The target is the addiction module antitoxin from Hyphomicrobiales, possibly a single domain of it.

Target sequence: MDSKLPAVHPGEILREEYLVPFEIDPSQLASTLKVPSEDIDLLIKEATPISAELALKLAKYFRTSPEFWMHMQASYDLKTQAAAMKAELDKIPEIEAA

Starting nanobody (VHH), numbered sequentially along the chain: QVQLVESGGGLVQPGGSLRLSCAASGFTFSLAVMTWVRQAPGKGPEWIATIWIRYYTRYDDSTKGRFTISRDNAKNTLYLQMTSLKPEDTALYYCAKIKLPGFDLSEDNFEYRGPGTQVTVSS

Predicted complex (target, then binder):
Amino acid sequence: MDSKLPAVHPGEILREEYLVPFEIDPSQLASTLKVPSEDIDLLIKEATPISAELALKLAKYFRTSPEFWMHMQASYDLKTQAAAMKAELDKIPEIEAA
Amino acid sequence: QVQLVESGGGLVQPGGSLRLSCAASGFTFSLAVMTWVRQAPGKGPEWIATIWIRYYTRYDDSTKGRFTISRDNAKNTLYLQMTSLKPEDTALYYCAKIKLPGFDLSEDNFEYRGPGTQVTVSS
Repeated sequence: MDSKLPAVHPGEILREEYLVPFEIDPSQLASTLKVPSEDIDLLIKEATPISAELALKLAKYFRTSPEFWMHMQASYDLKTQAAAMKAELDKIPEIEAA
Repeated sequence: QVQLVESGGGLVQPGGSLRLSCAASGFTFSLAVMTWVRQAPGKGPEWIATIWIRYYTRYDDSTKGRFTISRDNAKNTLYLQMTSLKPEDTALYYCAKIKLPGFDLSEDNFEYRGPGTQVTVSS
């Protein structure tokens, strides 16, 4: 593969692909999903990871799978953390084969 | 039955333009994350661009500025507008529906893919 997809936070996708195009106010979404509005605000600022509870509610509301949200979070965490700790990882020995 | 059918390829001179189309059926296109990939003979697949459900896009740096991904959800069609074409752009171009956005491109991450349309850039 000549290049990899960039790291994408689920909050960026929620904001840019769901809230903005559908003209949904974050506080309206929080009310509809029965979650604290701070949870939505922090997520769209990319300040917190998405929780499984919120992923389930977003999946129901926006007709995605919950895995759409959770796997995006997992990929984001792995891509950003791997870049940050490459030198540390390179020092970890591999387990010896039996 | 899911189908992705690409069209718009062909022979074009360097510096020219092409618009590729990918007609989709058998799934809810307007909720799908879609991507364009190309593969030249003897080379591995090369990611070009991904578009989320409406407007959010990401591009590989090698074609950024020359290629534009877009979609028309009313027509269930994905597009790739290519300009300033070079001989190195010669490849089979195909569209795919992404299963797990944000993960690397692999056969495991393509839920569906089309057979592709050939683009040949040559004088």

All structures and binding outcomes here are computer predictions, not measurements.

The first candidate, R58K in the binder's CDR2, leaves predicted affinity about the same. R58 forms a salt bridge with target E12 and rests against target P6, whereas lysine only grazes them. The salt bridge therefore seems to add little. The starting design remains the template, the best design so far and the one on which each candidate is built.

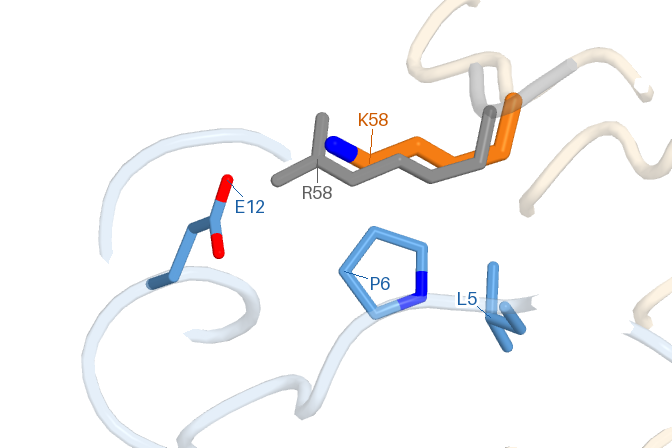
R58K beside target L5, P6 and E12, with the old side chain in gray, the new one in orange and target residues in blue. In every panel, a dashed line is a polar contact in that particular model; some don't hold up in repeat predictions, and the text doesn't count them.

R54K, also in CDR2, is predicted to be tolerated, with no gain that would change the template. Lysine keeps the backbone hydrogen bond to target E17 and the contact with target P21, but loses target F22. One long, positively charged side chain appears to serve about as well as another here.

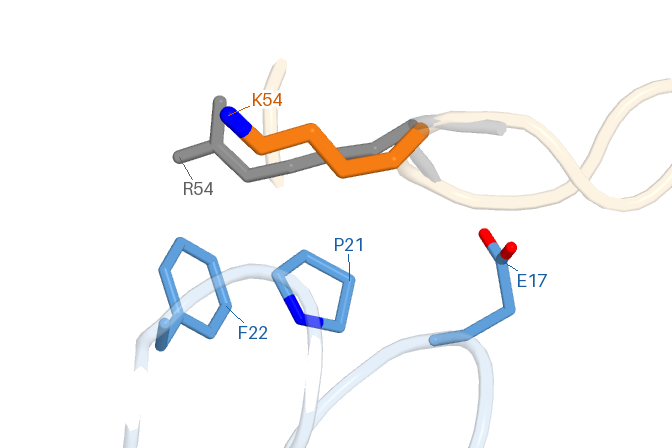
R54K with target E17, P21 and F22.

With R54Y, predicted affinity is much higher. The backbone bond to target E17 persists, and the side chain now lies against target E17, Y18 and F22 instead of P21 and F22. A ring plausibly suits this partly aromatic helical surface better than a flexible cation, although contacts also change elsewhere, with binder L31 and V33 leaving the target. This candidate becomes the template.

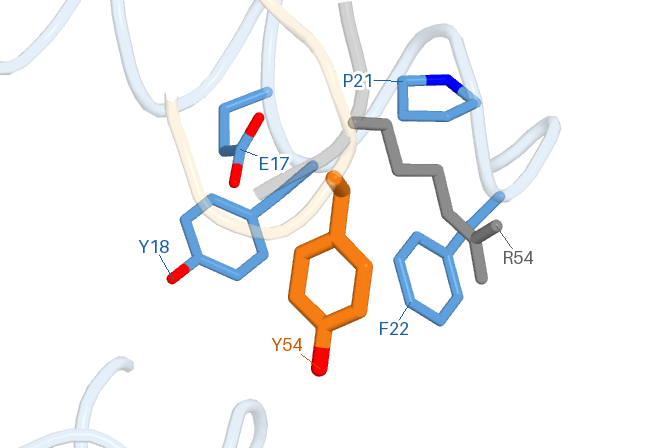
R54Y with target E17, Y18, P21 and F22.

Y56W in CDR2 is predicted to impair binding severely. In the template, Y56 hydrogen bonds to target E12, lies along target E12, I13, E16 and E17, and bonds to E17 through its backbone. The tryptophan variant cannot be placed reliably, so its contacts are unknown. The larger ring may not fit, and it lacks the tyrosine hydroxyl.

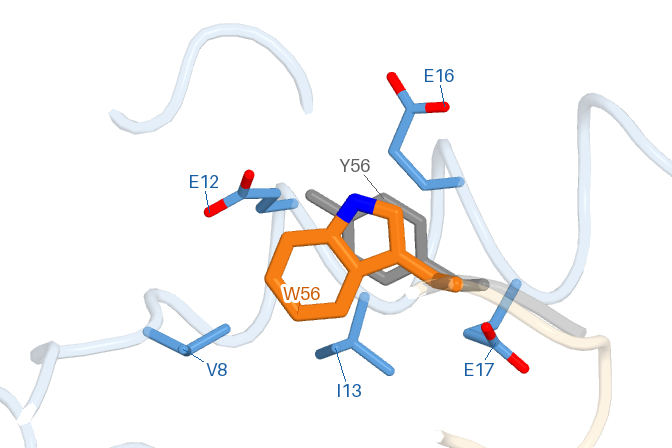
Y56W with target V8, E12, I13, E16 and E17.

The Y56A candidate is expected to be a far weaker binder than the template. Its position on the target is uncertain too. Alanine removes both the ring and the hydroxyl, which presumably leaves CDR2 with too little grip on the target helix.

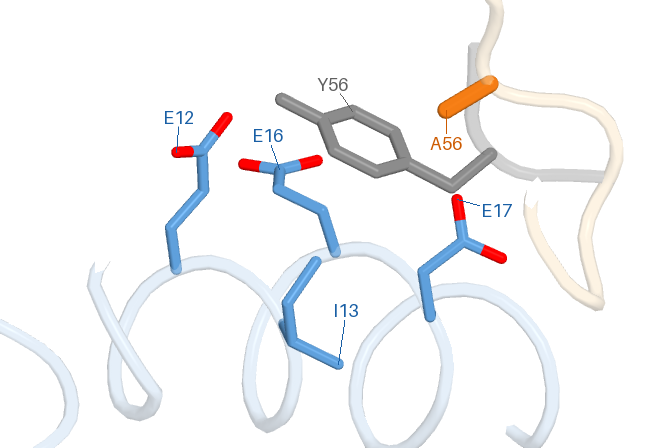
Y56A with target E12, I13, E16 and E17.

Y56F is expected to reduce affinity, though less drastically. Phenylalanine keeps the ring's contacts and the backbone bond to target E17, and only the hydrogen bond to target E12 disappears. Taken with the alanine result, this suggests that the ring holds the loop in place and the hydroxyl makes a further contribution. The template keeps Y56.

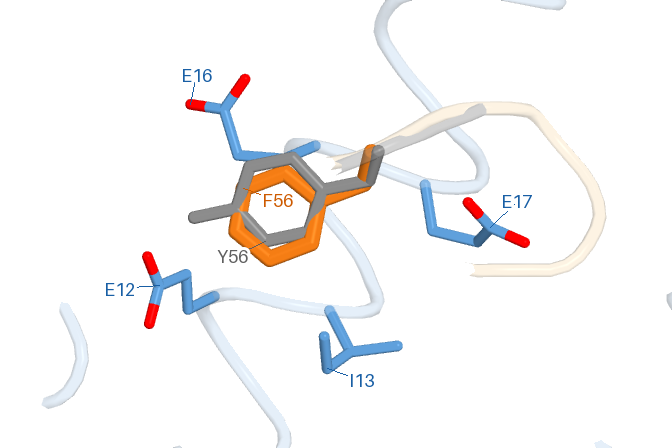
Y56F with target E12, I13, E16 and E17.

Y54H makes no appreciable difference to predicted affinity. Like tyrosine, histidine touches target E17, Y18 and F22 and keeps the backbone bond. A smaller, more polar ring is apparently enough, so the hydroxyl seems dispensable here, unlike at binder position 56. Y54 stays in the template.

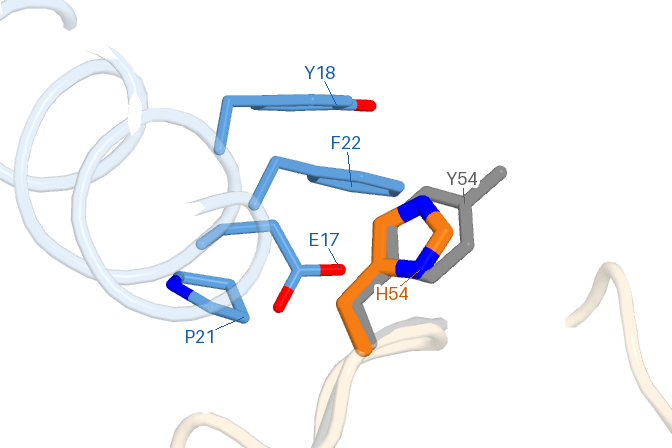
Y54H with target E17, Y18, P21 and F22.

In CDR3, N109F is predicted to be neutral. N109 has no consistent partner on the target, while phenylalanine reaches target L5 in the N-terminal loop. An added hydrophobic contact does not necessarily raise predicted affinity, and the mutation is not carried forward.

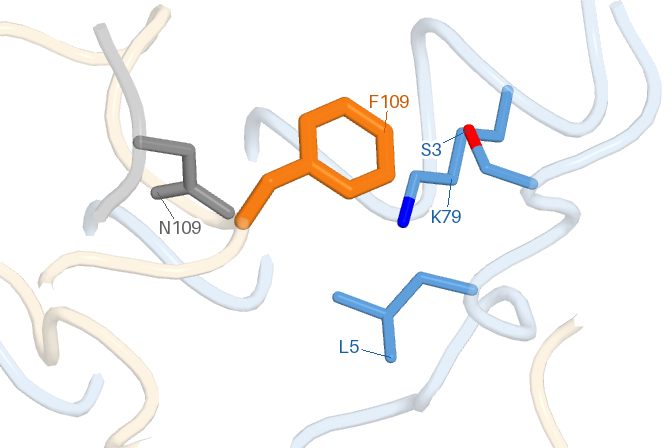
N109F with target S3, L5 and K79.

The CDR3 charge reversal D104K is predicted to be tolerated, and the template stays as it is. The salt bridge from D104 to target K79 is lost and lysine finds no lasting replacement, while binder W52 gains contact with target F68. The salt bridge may be worth little, as is common where water competes for the charges.

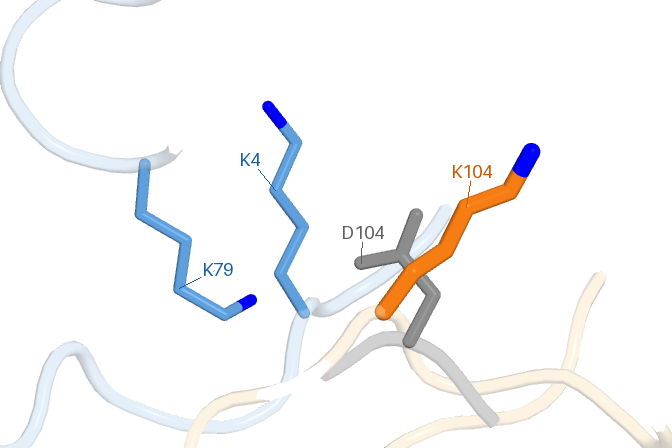
D104K with target K4 and K79.

For Y56R, predicted affinity is much lower. Arginine might look like a match for target E12, E16 and E17, which surround the tyrosine, but the variant has no dependable binding arrangement. The site seems to need the shape of a six-membered ring more than a complementary charge.

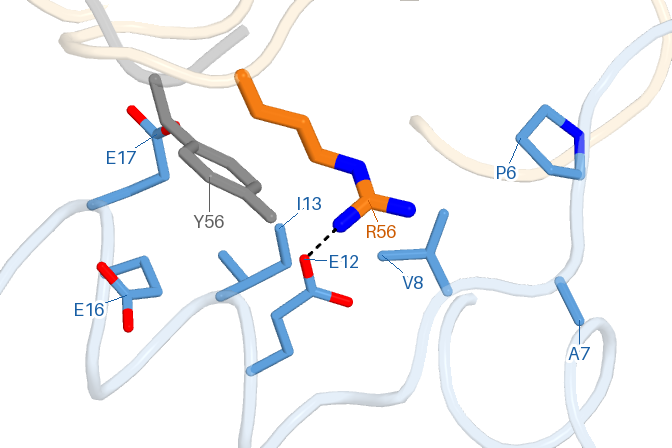
Y56R with target residues including E12, I13, E16 and E17.

P101L in CDR3 is expected to enhance affinity. Proline makes no sustained contact in the template, whereas leucine sits against target H71. Binder W52 and L100 also gain contact with target F68, and binder I98 with target L5, while binder R58 leaves target P6. The benefit may come from leucine's nonpolar surface, from freeing the backbone of proline's constraint, or both. The template now carries R54Y+P101L.

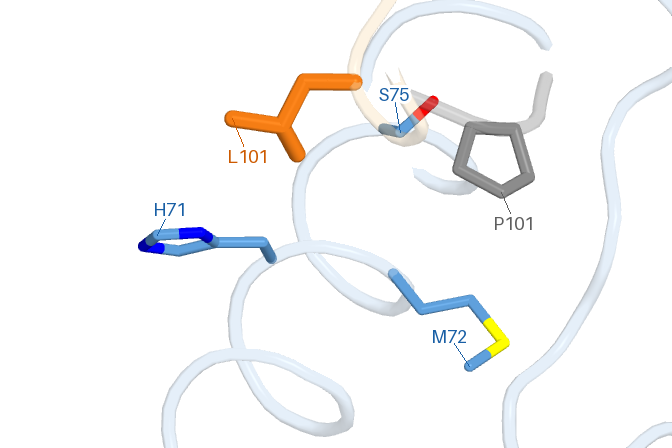
P101L with target H71, M72 and S75, the old binder overlaid on the new pose.

Y54R+R58L is predicted to improve binding. Back as arginine, binder position 54 keeps its backbone bond to target E17 but gives up the ring's contacts. L58 loses the salt bridge to target E12 and only brushes target P6, V8 and E12. Meanwhile, binder Y55 gains contact with target E17 and P21, and binder L100 with target M72. Closer seating of these other residues may outweigh the losses, but neither mutation can be credited alone. Both are carried forward, so the template differs from the start by R58L+P101L.

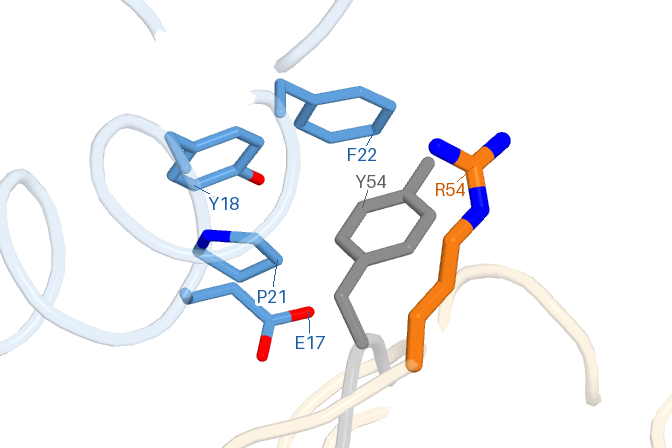
Y54R with target E17, Y18, P21 and F22.

Y55G+L105Y, spanning CDR2 and CDR3, is predicted to be highly damaging. Glycine retains the backbone bond to target E17 but cannot cover target E17, P21 and F22 as Y55 does. Y105 touches target L5 and K79 but lacks the backbone-to-backbone hydrogen bond that L105 makes with target S3. The binder also shifts on the target, and either mutation could be responsible.

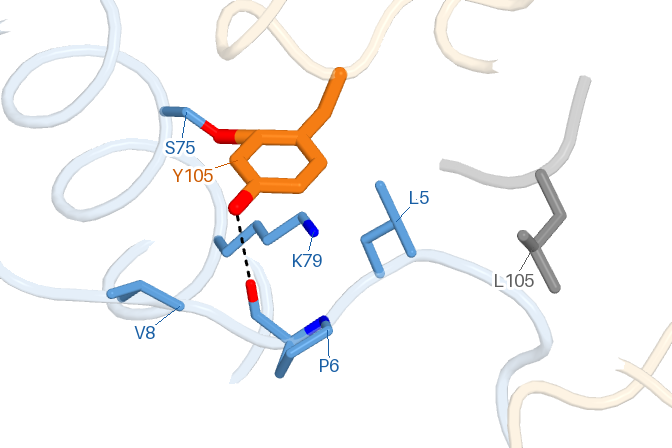
L105Y with target L5, P6, V8, S75 and K79, the old binder overlaid on the new pose.

L100S in CDR3 is expected to reduce affinity sharply. L100 nestles against target F68 and M72, and with serine there is no trustworthy placement of the binder. A small polar side chain probably cannot cover this hydrophobic patch, so L100 is retained.

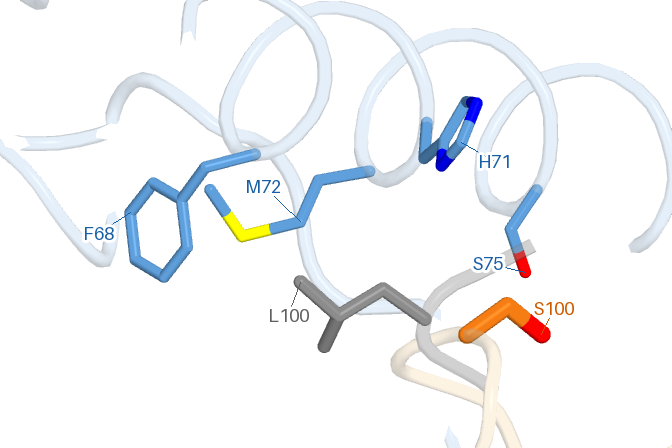
L100S with target F68, H71, M72 and S75, the variant overlaid on the earlier design's pose.

The I98L candidate is expected to be a much weaker binder. Either side chain touches target L5, so the local contact does not explain the result. Further along CDR3, L100 loses target M72 and G102 loses its backbone bond to target S75. Isoleucine's branching near the backbone may help to set the shape of the loop.

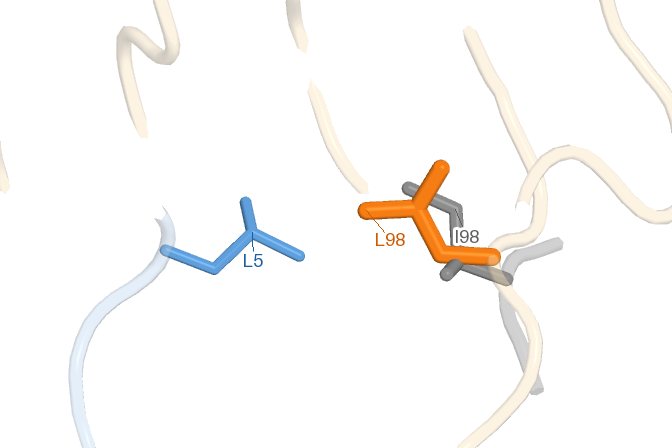
I98L with target L5.

Predicted affinity is far lower with I53V+G102W. V53 keeps the backbone bond to target E17 and also leans on that residue. W102 reaches target L5 and K79 and still bonds to target S75, but the backbone bond to K79 is gone, as is the one between binder L105 and target S3. A bulky replacement for glycine could distort CDR3, though its effect cannot be separated from that of I53V.

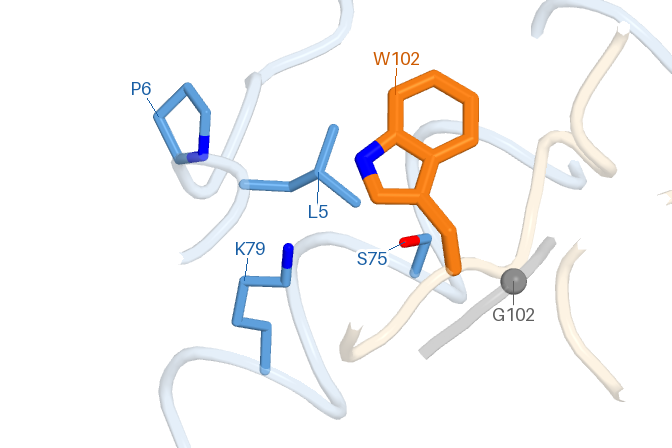
G102W with target L5, P6, S75 and K79.

L105Q is predicted to impair binding greatly. Leucine lies against target S3 and L5 and pairs with the S3 backbone, whereas glutamine makes no stable contact. Binder G102 also loses its bonds to target S75 and K79, and binder L100 loses target M72. A new contact between binder F110 and target L5 does not compensate. L105 appears to pin down much of CDR3.

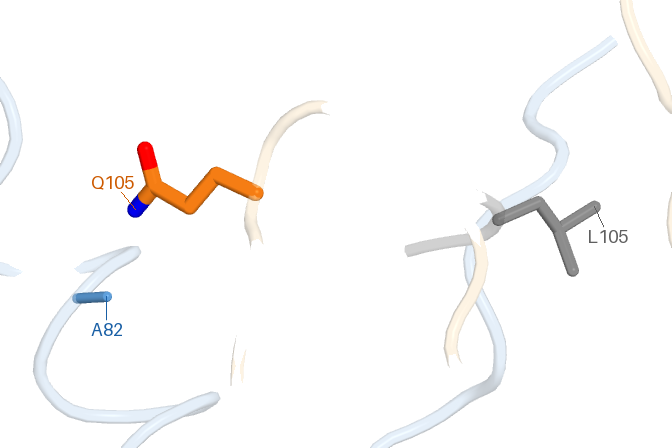
L105Q with target A82, the old binder overlaid on the new pose.

Y56F+L105F is expected to reduce affinity by a wide margin. F56 again lacks the hydrogen bond to target E12, and F105 touches target K4 and L5 without the backbone pairing to S3. Binder L100 also comes away from target F68 and M72. Y56F alone costs less on an earlier template, which hints that L105F adds to the damage and that hydrophobicity alone is insufficient there.

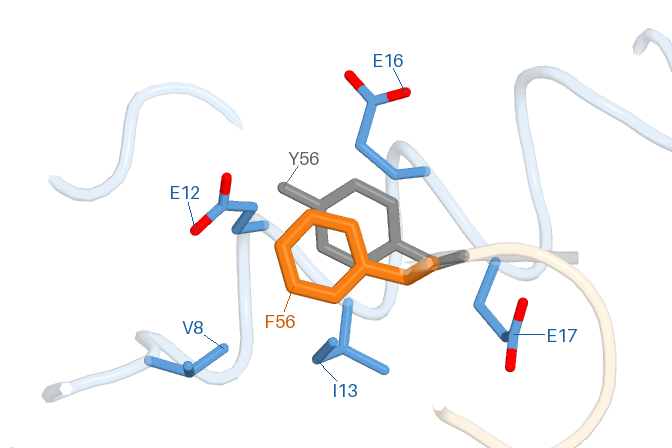
Y56F with target V8, E12, I13, E16 and E17.

R54Q+Y56R is predicted to be very damaging, and the template is unchanged. Both original residues bond to target E17 through their backbones, but the variant's placement is too uncertain to assign contacts. Given its effect alone, Y56R could account for the drop, so little can be said about R54Q.

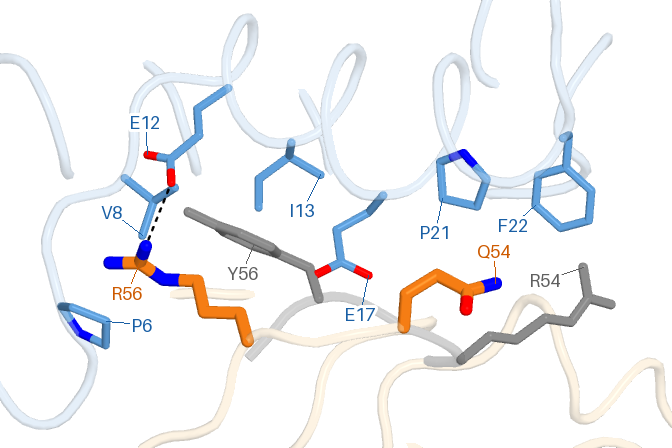
R54Q+Y56R with target residues including E12, I13, E17, P21 and F22.

The best design overall carries R58L+P101L. Its predicted affinity is much higher than that of the starting design, and its interface is modelled with confidence.

Final sequence: QVQLVESGGGLVQPGGSLRLSCAASGFTFSLAVMTWVRQAPGKGPEWIATIWIRYYTLYDDSTKGRFTISRDNAKNTLYLQMTSLKPEDTALYYCAKIKLLGFDLSEDNFEYRGPGTQVTVSS

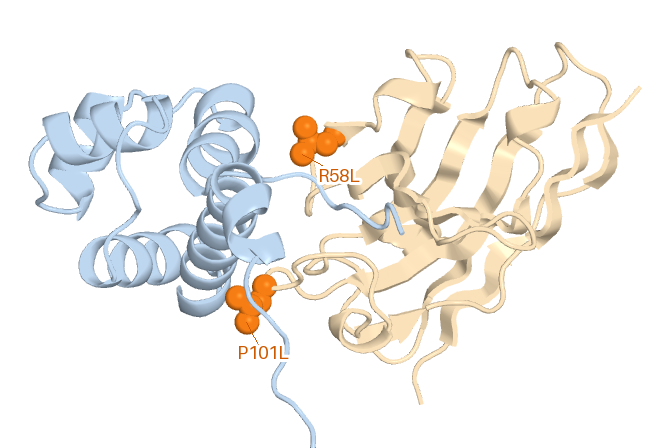
The whole final complex, with the target in pale blue, the binder in pale orange and the side chains changed by R58L+P101L as orange spheres.

The predictions favor a binder that holds the target helix around E17 with CDR2. The backbone of binder residues 53 to 56 hydrogen bonds to target E17, while the aromatic W52 and Y55 cover target V8, I13, P21, F22 and F68. Binder position 56 calls for tyrosine, with its ring along the helix and its hydrogen bond to target E12. Position 54 is more permissive: a ring is favored in the earlier templates, yet arginine serves alongside L58 and L101. The salt bridges from binder positions 58 and 104 appear dispensable.

In CDR3, the predictions favor aliphatic side chains of particular shapes: I98 against target L5, L100 against target F68 and M72, L101 against target H71, and L105 against target S3 and L5. Between them, binder G102 bonds to target S75 and K79, and binder F103 covers target L78, K79 and A82. The changes to avoid are replacing Y56, putting polar residues at 100 or 105, and swapping I98 for leucine. Glycine at 55, tryptophan at 102 and aromatic rings at 105 also look unfavorable, although that evidence comes only from paired mutations.